Nanobody substitutions against sigma factor SigV

A tyrosine, flanked by nonpolar side chains on one side and acidic ones on the other, marks a helical site on RNA polymerase sigma factor SigV from Bacillaceae. The binder is a nanobody. All structures and outcomes here are computed rather than measured, and real binding may differ.

Target, possibly one domain of the protein: MDHISLVKKAINGNEKAFESLVKIESEKLYKTAFLYVGNKDDALDVLQETIYKAFISVDQVKQPQFFSTWLTKILIRTAYDVIRRRKKIVLDGKKHGSGSHASF

Starting nanobody: QVQLQESGGGLVQAGGSLRLSCAASGSSISGDVVGWYRQAPGKEREFVAAIRSDGRTDYADSVKGRFTISRDNAKNTVYLQMNSLKPEDTAVYYCAVFSLAGGFRIYWGQGTQVTVSS

Computed backbone of the complex, before any changes:
Amino acid sequence: MDHISLVKKAINGNEKAFESLVKIESEKLYKTAFLYVGNKDDALDVLQETIYKAFISVDQVKQPQFFSTWLTKILIRTAYDVIRRRKKIVLDGKKHGSGSHASF
Amino acid sequence: QVQLQESGGGLVQAGGSLRLSCAASGSSISGDVVGWYRQAPGKEREFVAAIRSDGRTDYADSVKGRFTISRDNAKNTVYLQMNSLKPEDTAVYYCAVFSLAGGFRIYWGQGTQVTVSS
Repeated sequence: MDHISLVKKAINGNEKAFESLVKIESEKLYKTAFLYVGNKDDALDVLQETIYKAFISVDQVKQPQFFSTWLTKILIRTAYDVIRRRKKIVLDGKKHGSGSHASF
Repeated sequence: QVQLQESGGGLVQAGGSLRLSCAASGSSISGDVVGWYRQAPGKEREFVAAIRSDGRTDYADSVKGRFTISRDNAKNTVYLQMNSLKPEDTAVYYCAVFSLAGGFRIYWGQGTQVTVSS
């Protein structure tokens, strides 16, 4: 079954198709996450959360050919959330007084 | 492999409460995202709530403020506390585990019926 056919099935709620797409994309997604967060444990957290978020929202993909780009955008947004959570923990521990950057 | 068993469903009057359990066996689920989904007769399965390995939670808008998901990693179990139940909450409730072990796979329980009478 080709990639576009799998995406169409996943959009319509086919879980096996969604699992297959994630398996195809997972190595690239992990490497991308690692580039953002810089360590294995955080990259796995980003990957896991990305897959979960994608599963609950895959029906929002309007054109099947954009699936990989859409999935990567979720991953990048998730990576920034992880970075911000780690930065917030450090700042709260040091009691800086600096506010969080809104866009981070 | 992980095996999931939901329990705690039943018949309850509107405004009442139920606590669902999803007990896992075969493998630890402490590192996994675990979710609750529901399916009413004649409708597609819909997302209800999820809890991440670090304890952060997500809720569908329709259940925010009424439902609380939690996990007990020592018991390998995830809970859904359902308060202020409404007839529209009537459905079969399923737990799902998003496992990265051995690749990626979603494990589902067999479901537990929740019926809310008016």

Numbering is sequential along each chain. The tyrosine is target Tyr52, initially contacted by binder Val33, Phe47, Ala50 and Phe98. Each candidate is built on the best design so far, called the template, and compared with it.

1. Computed against the starting template, S53Y/R56S is positive for binding. In CDR2, binder Ser53 only grazes the target, whereas Tyr53 rests on target Asp45 and hydrogen bonds to its backbone and to Glu49 and Arg85. Binder Arg56 pairs with target Glu49 but sits near the like-charged Arg85; Ser56 gives up the salt bridge and hydrogen bonds to that arginine. Binder Asp54 also gains a salt bridge to it. Relief of repulsion may contribute, though neither substitution is tested alone. This candidate becomes the template.

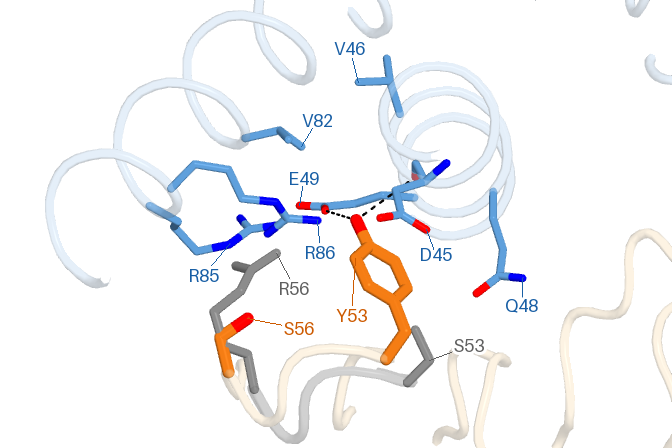
S53Y/R56S near target Asp45, Glu49 and Arg85, with old side chains gray, new ones orange and target residues blue. Each close-up shows one of several predicted models, with close polar atoms joined by dashes; the discussion ignores those that don't recur across predictions.

2. For R52K/Y53S, the prediction is improved binding relative to the template. Binder Lys52 still lies against target Glu49, but without the arginine's salt bridge or its packing on Arg85. The restored binder Ser53 hydrogen bonds to target Asp45, and binder Asp58 now packs on target Tyr52. Smaller side chains may let CDR2 settle better, and the tyrosine just introduced is evidently dispensable. Both substitutions are carried forward.

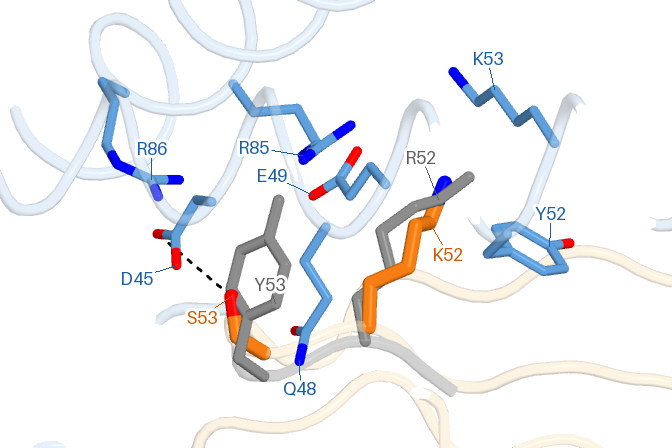
R52K/Y53S beside target Asp45, Glu49, Lys53 and Arg85.

3. In essence, G103Q moves predicted binding neither up nor down. Binder Gly103 in CDR3 hardly reaches target Lys23, while glutamine lies against it, and binder Lys52 gains a salt bridge to target Glu49. Contact with a flexible lysine may be worth little. The template is unchanged.

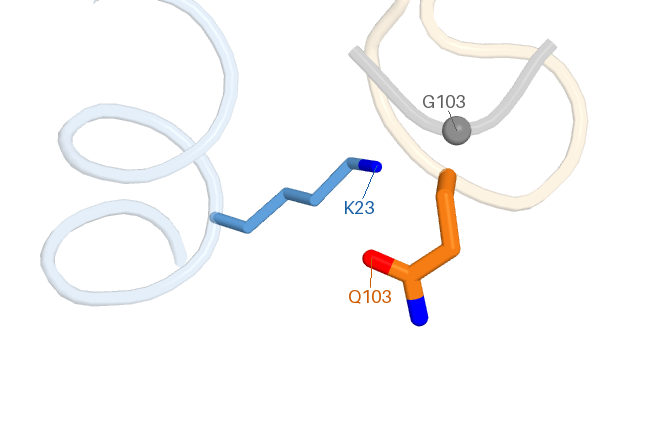
G103Q next to target Lys23.

4. Introducing D32S/A50F lowers the predicted affinity. In CDR1, Ser32 lacks the hydrogen bond that binder Asp32 makes to target Gln48. In CDR2, Phe50 keeps the alanine's contact with target Tyr52 and also reaches Ile56. However, binder Asp58 stops packing on that tyrosine, and binder Phe98 loses its backbone hydrogen bond to target Gln48. The added ring may displace its neighbors, or the serine may be responsible. Neither is kept.

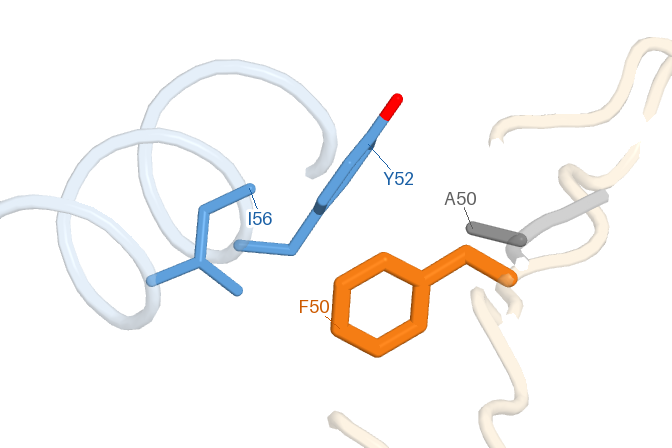
A50F beside target Tyr52 and Ile56.

5. The expected outcome of V33P/D54E is a large loss of binding. The model cannot place this candidate reliably, so its contacts are unknown. In the template, binder Val33 packs on target Gln48, Glu49 and Tyr52 and hydrogen bonds to Gln48 through its backbone, while binder Asp54 forms salt bridges with target Arg85 and Arg86. Proline has no backbone NH to donate, and glutamate carries the same charge farther out. Either could upset the fit, and the template stands.

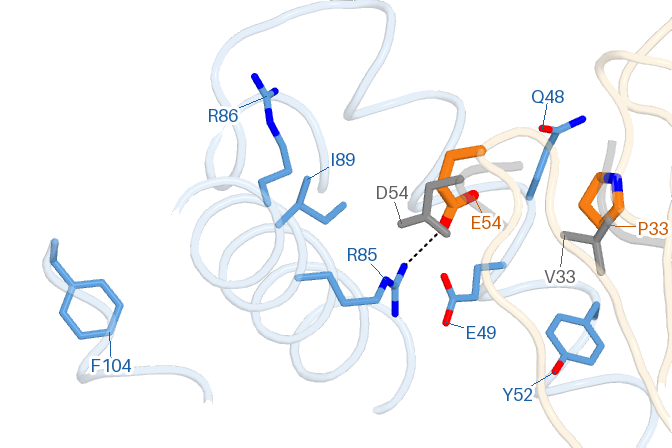
V33P/D54E near target Gln48, Tyr52, Arg85 and Arg86.

6. The D58E/S99Q variant is predicted to be a weaker binder than the template. Binder Glu58 in CDR2 reproduces the aspartate's packing and hydrogen bond at target Tyr52. In CDR3, Ser99 brushes target Gln48, but Gln99 finds no lasting partner, and neighboring Leu100 loses its packing on Gln48. A shifted loop may outweigh the salt bridge gained between binder Lys52 and target Glu49. The candidate is set aside.

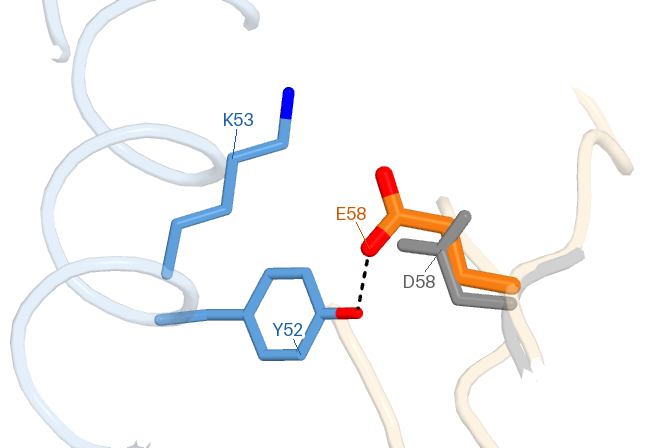
D58E beside target Tyr52 and Lys53.

7. Computed against the template, S56I/G103I is strongly negative for binding. No dependable pose emerges. Isoleucine cannot make the side-chain hydrogen bond that binder Ser56 offers target Arg85, and at binder position 103 it stiffens the loop near target Lys23. Since glutamine is tolerated there, the mere loss of glycine is an unlikely explanation. Neither substitution is retained.

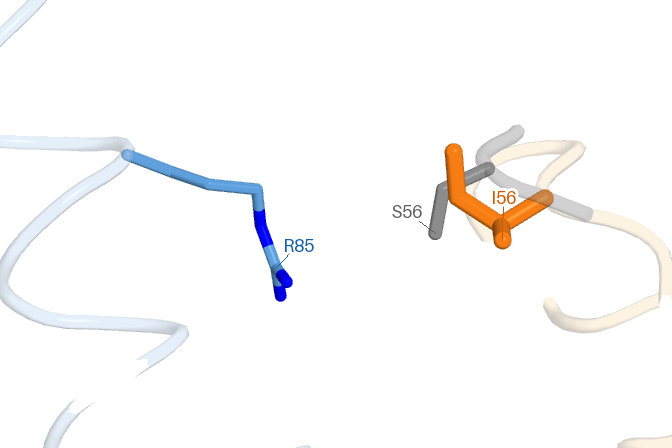
S56I next to target Arg85.

8. For L100H/I106V, both in CDR3, the prediction is weakened binding. Binder Leu100 packs on target Leu44 and Gln48, whereas histidine offers only a hydrogen bond to Gln48. Binder Val106 keeps the backbone hydrogen bond to target Glu19 and the contact with Phe55, but lacks isoleucine's reach to Glu15 and Phe18. Lost packing plausibly costs more than is recovered by a salt bridge between binder Arg45 and target Glu15. The template remains.

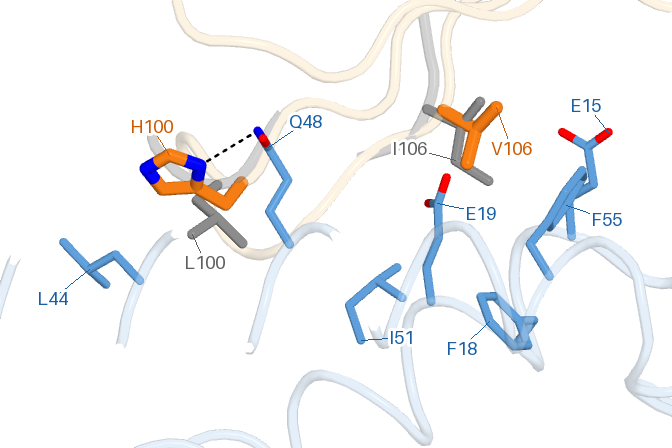
L100H/I106V among target Phe18, Leu44, Gln48 and Phe55.

9. Overall, K52R/D54S pushes predicted binding sharply downward. Binder Arg52 gains a salt bridge to target Glu49 and a hydrogen bond to Tyr52, but stays close to the positive Arg85. Binder Ser54 loses the aspartate's salt bridges to target Arg85 and Arg86, and binder Asp32 loses its hydrogen bond to target Gln48. Removing the countercharge for the arginine pair is a likely cost, though the return to Arg52 may contribute. Both are discarded.

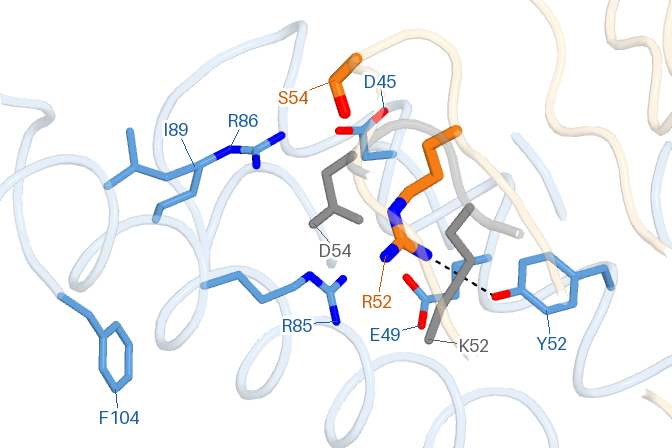
K52R/D54S near target Glu49, Tyr52, Arg85 and Arg86.

10. Introducing L100R/F104N leaves the predicted affinity about the same. Binder Arg100 still packs on target Leu44 and trades leucine's contact with Gln48 for a salt bridge to Asp45. Binder Phe104 in CDR3 spreads over target Val22, Lys23, Ser26 and Ile51, while asparagine touches only Ile51. Either the salt bridge offsets the lost packing or the ring contributes less than its footprint suggests. The template is retained.

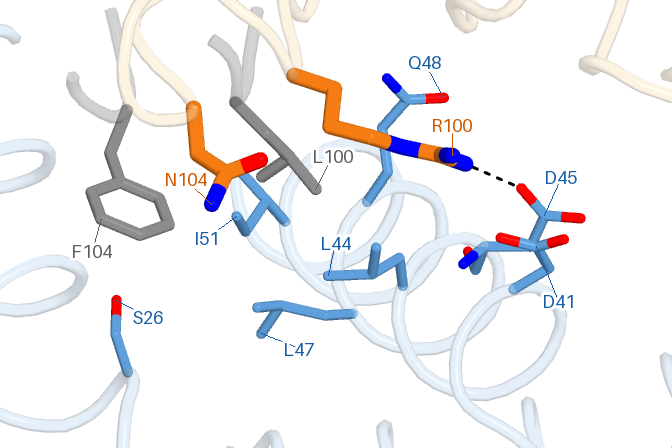
L100R/F104N near target Leu44, Asp45 and Ile51.

11. The expected outcome of G31L/F98V is a steep loss of binding. Binder Leu31 in CDR1, like the glycine, only skims target Gln48. In CDR3, Val98 keeps the backbone hydrogen bond to target Gln48 and packs on Gln48 and Ile51, but loses phenylalanine's contacts with Tyr52 and Phe55. Losing this aromatic packing is the more visible explanation, although leucine could also strain CDR1. Neither is adopted.

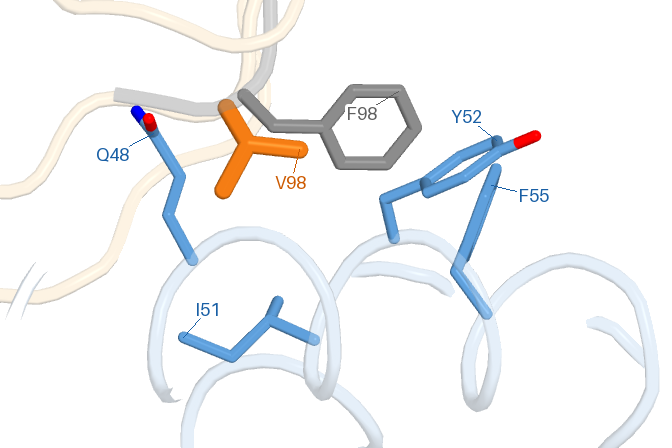
F98V among target Gln48, Ile51, Tyr52 and Phe55.

12. The F98Y variant is predicted to be a stronger binder than the template. Binder Tyr98 packs on target Tyr52 and Phe55 and hydrogen bonds to Gln48 through its backbone, just as phenylalanine does. The gain belongs to this single substitution, but the contacts do not explain it, since the added hydroxyl shows no new bond to the target. This candidate becomes the template.

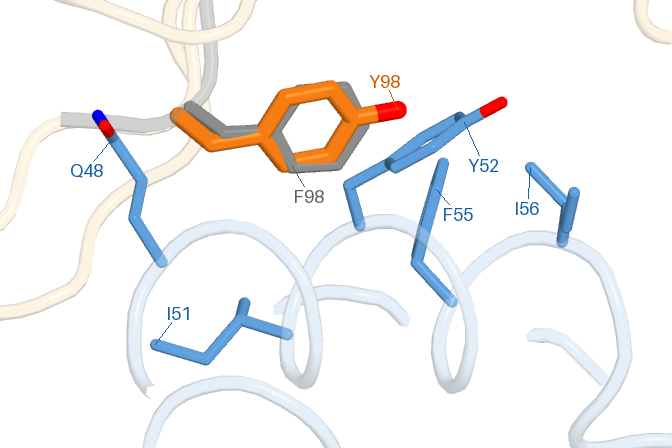
F98Y beside target Gln48, Tyr52 and Phe55.

13. Computed against the new template, S53E/F104Y is strongly negative for binding. Binder Ser53 hydrogen bonds to target Asp45, whereas glutamate brings a negative charge close to both Asp45 and Glu49. Binder Tyr104 keeps the phenylalanine's contacts with target Val22, Ser26, Leu47 and Ile51, losing only Lys23. Repulsion is a likely cause, consistent with the acceptance of neutral serine and tyrosine at binder position 53, but it is not isolated. The pair is dropped.

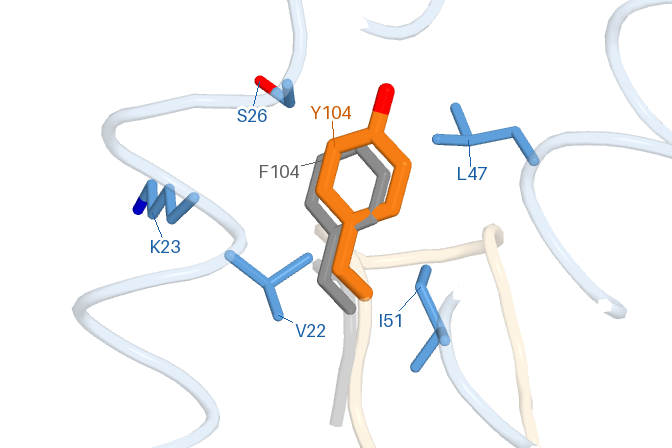
F104Y among target Val22, Ser26, Leu47 and Ile51.

14. For V33M/R105T, the prediction is greatly weakened binding. Binder Met33 retains valine's contacts with target Gln48, Glu49 and Tyr52. In CDR3, Thr105 removes the arginine's like-charge approach to target Lys16 and only grazes Glu19. Elsewhere, binder Ser56 loses its hydrogen bond to target Arg85, and binder Ile106 lifts off target Glu15. These distant losses suggest a shifted pose, but do not show which substitution causes it. The template stays.

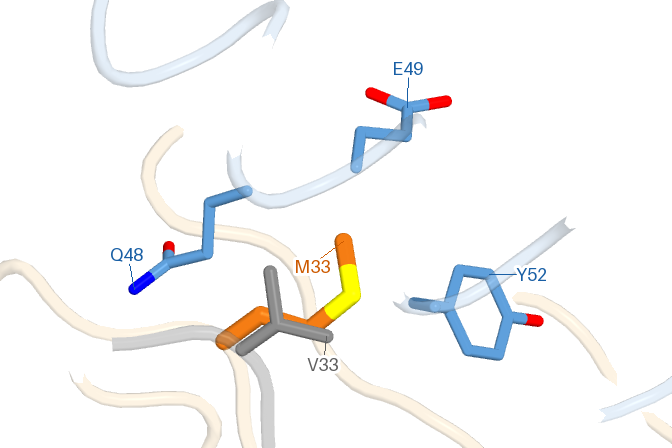
V33M against target Gln48, Glu49 and Tyr52.

15. On its own, D58P pushes predicted binding far downward. The model finds no trustworthy arrangement of the complex. Binder Asp58 packs on target Tyr52 and hydrogen bonds to it. Proline removes the carboxylate and may also distort the strand at the end of CDR2, so the loss could reflect contact, folding or both. Asp58 is retained.

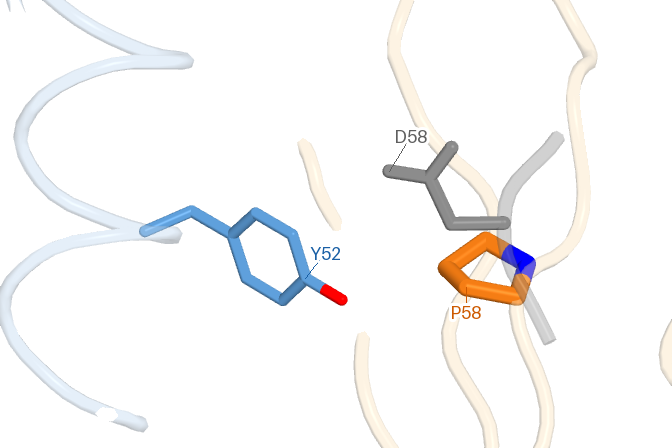
D58P next to target Tyr52.

16. Introducing D32N/F104Q raises the predicted affinity. Binder Asn32 gives up the aspartate's packing and hydrogen bond at target Gln48. Binder Gln104 leaves the ring's broad patch and only brushes target Glu19 and Lys23. Around it, the backbones of binder Gly103 and Arg105 gain hydrogen bonds to target Lys23 and Glu19, respectively. Binder Tyr98 reaches target Ile51 but loses its backbone bond to Gln48. The gain seems to come from CDR3 reseating itself, though neither substitution can be credited alone. Both enter the template.

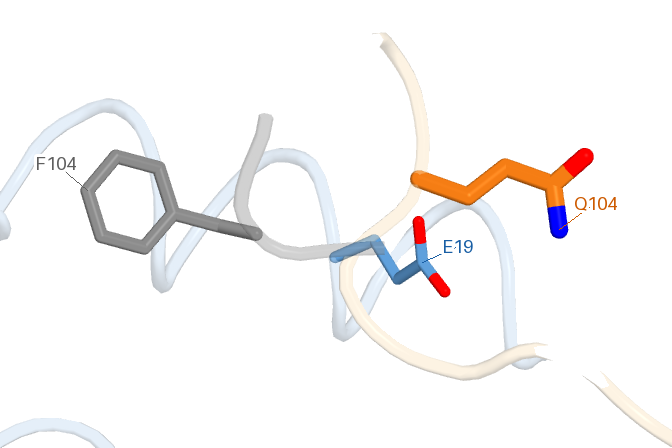
F104Q near target Glu19, with the old binder laid onto the new pose.

17. The expected outcome of Y98W is a large loss of binding. Binder Trp98 touches target Ile51, Tyr52 and Phe55, as tyrosine does. Binder Tyr37 regains contact with target Phe55, while binder Arg105 loses contact with target Ile51. These small changes hardly account for the drop, but the larger ring may crowd a space suited to a single ring. Tyr98 is kept.

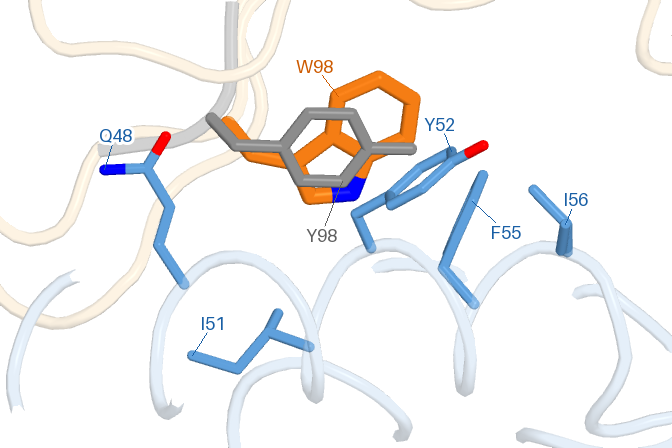
Y98W among target Ile51, Tyr52 and Phe55.

18. The V33T/G103R variant is predicted to be a much weaker binder than the template. Binder Thr33 keeps the backbone bond to target Gln48 and the packing on Tyr52, but loses valine's packing on Gln48 and Glu49. Binder Arg103 has no persistent contact, so glycine's backbone bond to target Lys23 disappears. Binder Arg105 also lets go of target Lys23 and Ile51 and loses its backbone bond to Glu19. The CDR3 arrangement apparently comes undone, although the threonine may share the cost. Neither is carried forward.

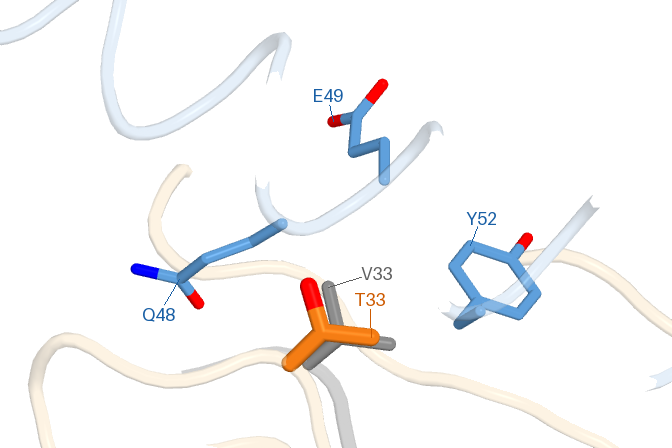
V33T beside target Gln48, Glu49 and Tyr52.

The best design is candidate 16, which differs from the start by D32N/R52K/R56S/F98Y/F104Q. It is predicted to bind far better, and its interface is modelled with confidence.

Final nanobody: QVQLQESGGGLVQAGGSLRLSCAASGSSISGNVVGWYRQAPGKEREFVAAIKSDGSTDYADSVKGRFTISRDNAKNTVYLQMNSLKPEDTAVYYCAVYSLAGGQRIYWGQGTQVTVSS

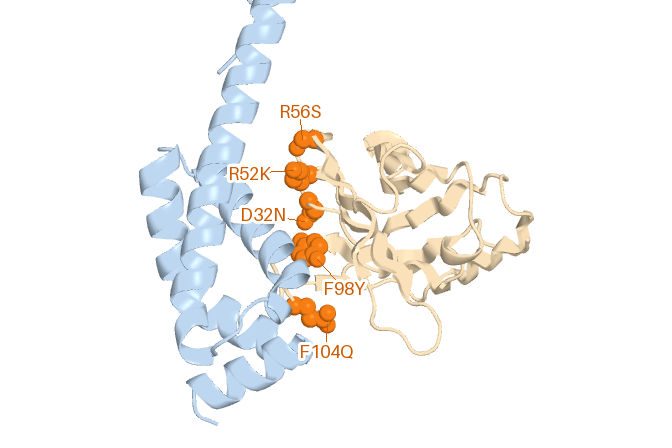
The final complex, with the target pale blue, the binder pale orange and side chains that differ from the start as orange spheres.

The predictions favor close packing around target Ile51, Tyr52, Phe55 and Ile56. Binder position 98 does best with tyrosine, ahead of phenylalanine, while tryptophan and the valine-containing pair fare badly. Binder Val33, Phe47, Ala50 and Asp58 surround target Tyr52. Every candidate replacing Val33 does much worse, though each carries a second substitution, and proline at binder position 58 is costly by itself.

At the charged end of the site, the predictions favor binder Asp54 facing target Arg85 and Arg86, a small hydrogen-bonding serine at binder position 56, and a neutral polar residue at 53 beside target Asp45. Lysine appears preferable to arginine at binder position 52. They argue against placing an acid next to target Asp45 and Glu49, or leaving the arginine pair without a countercharge.

Along CDR3, the predictions favor packing by binder Leu100 and Ile106, together with backbone hydrogen bonds to target Glu19 and Lys23, while framework Trp108 covers target Glu15 and Phe55. The best arrangement has glycine at binder position 103, glutamine at 104 and arginine at 105. Added bulk or an extra salt bridge is best avoided where it displaces neighboring contacts.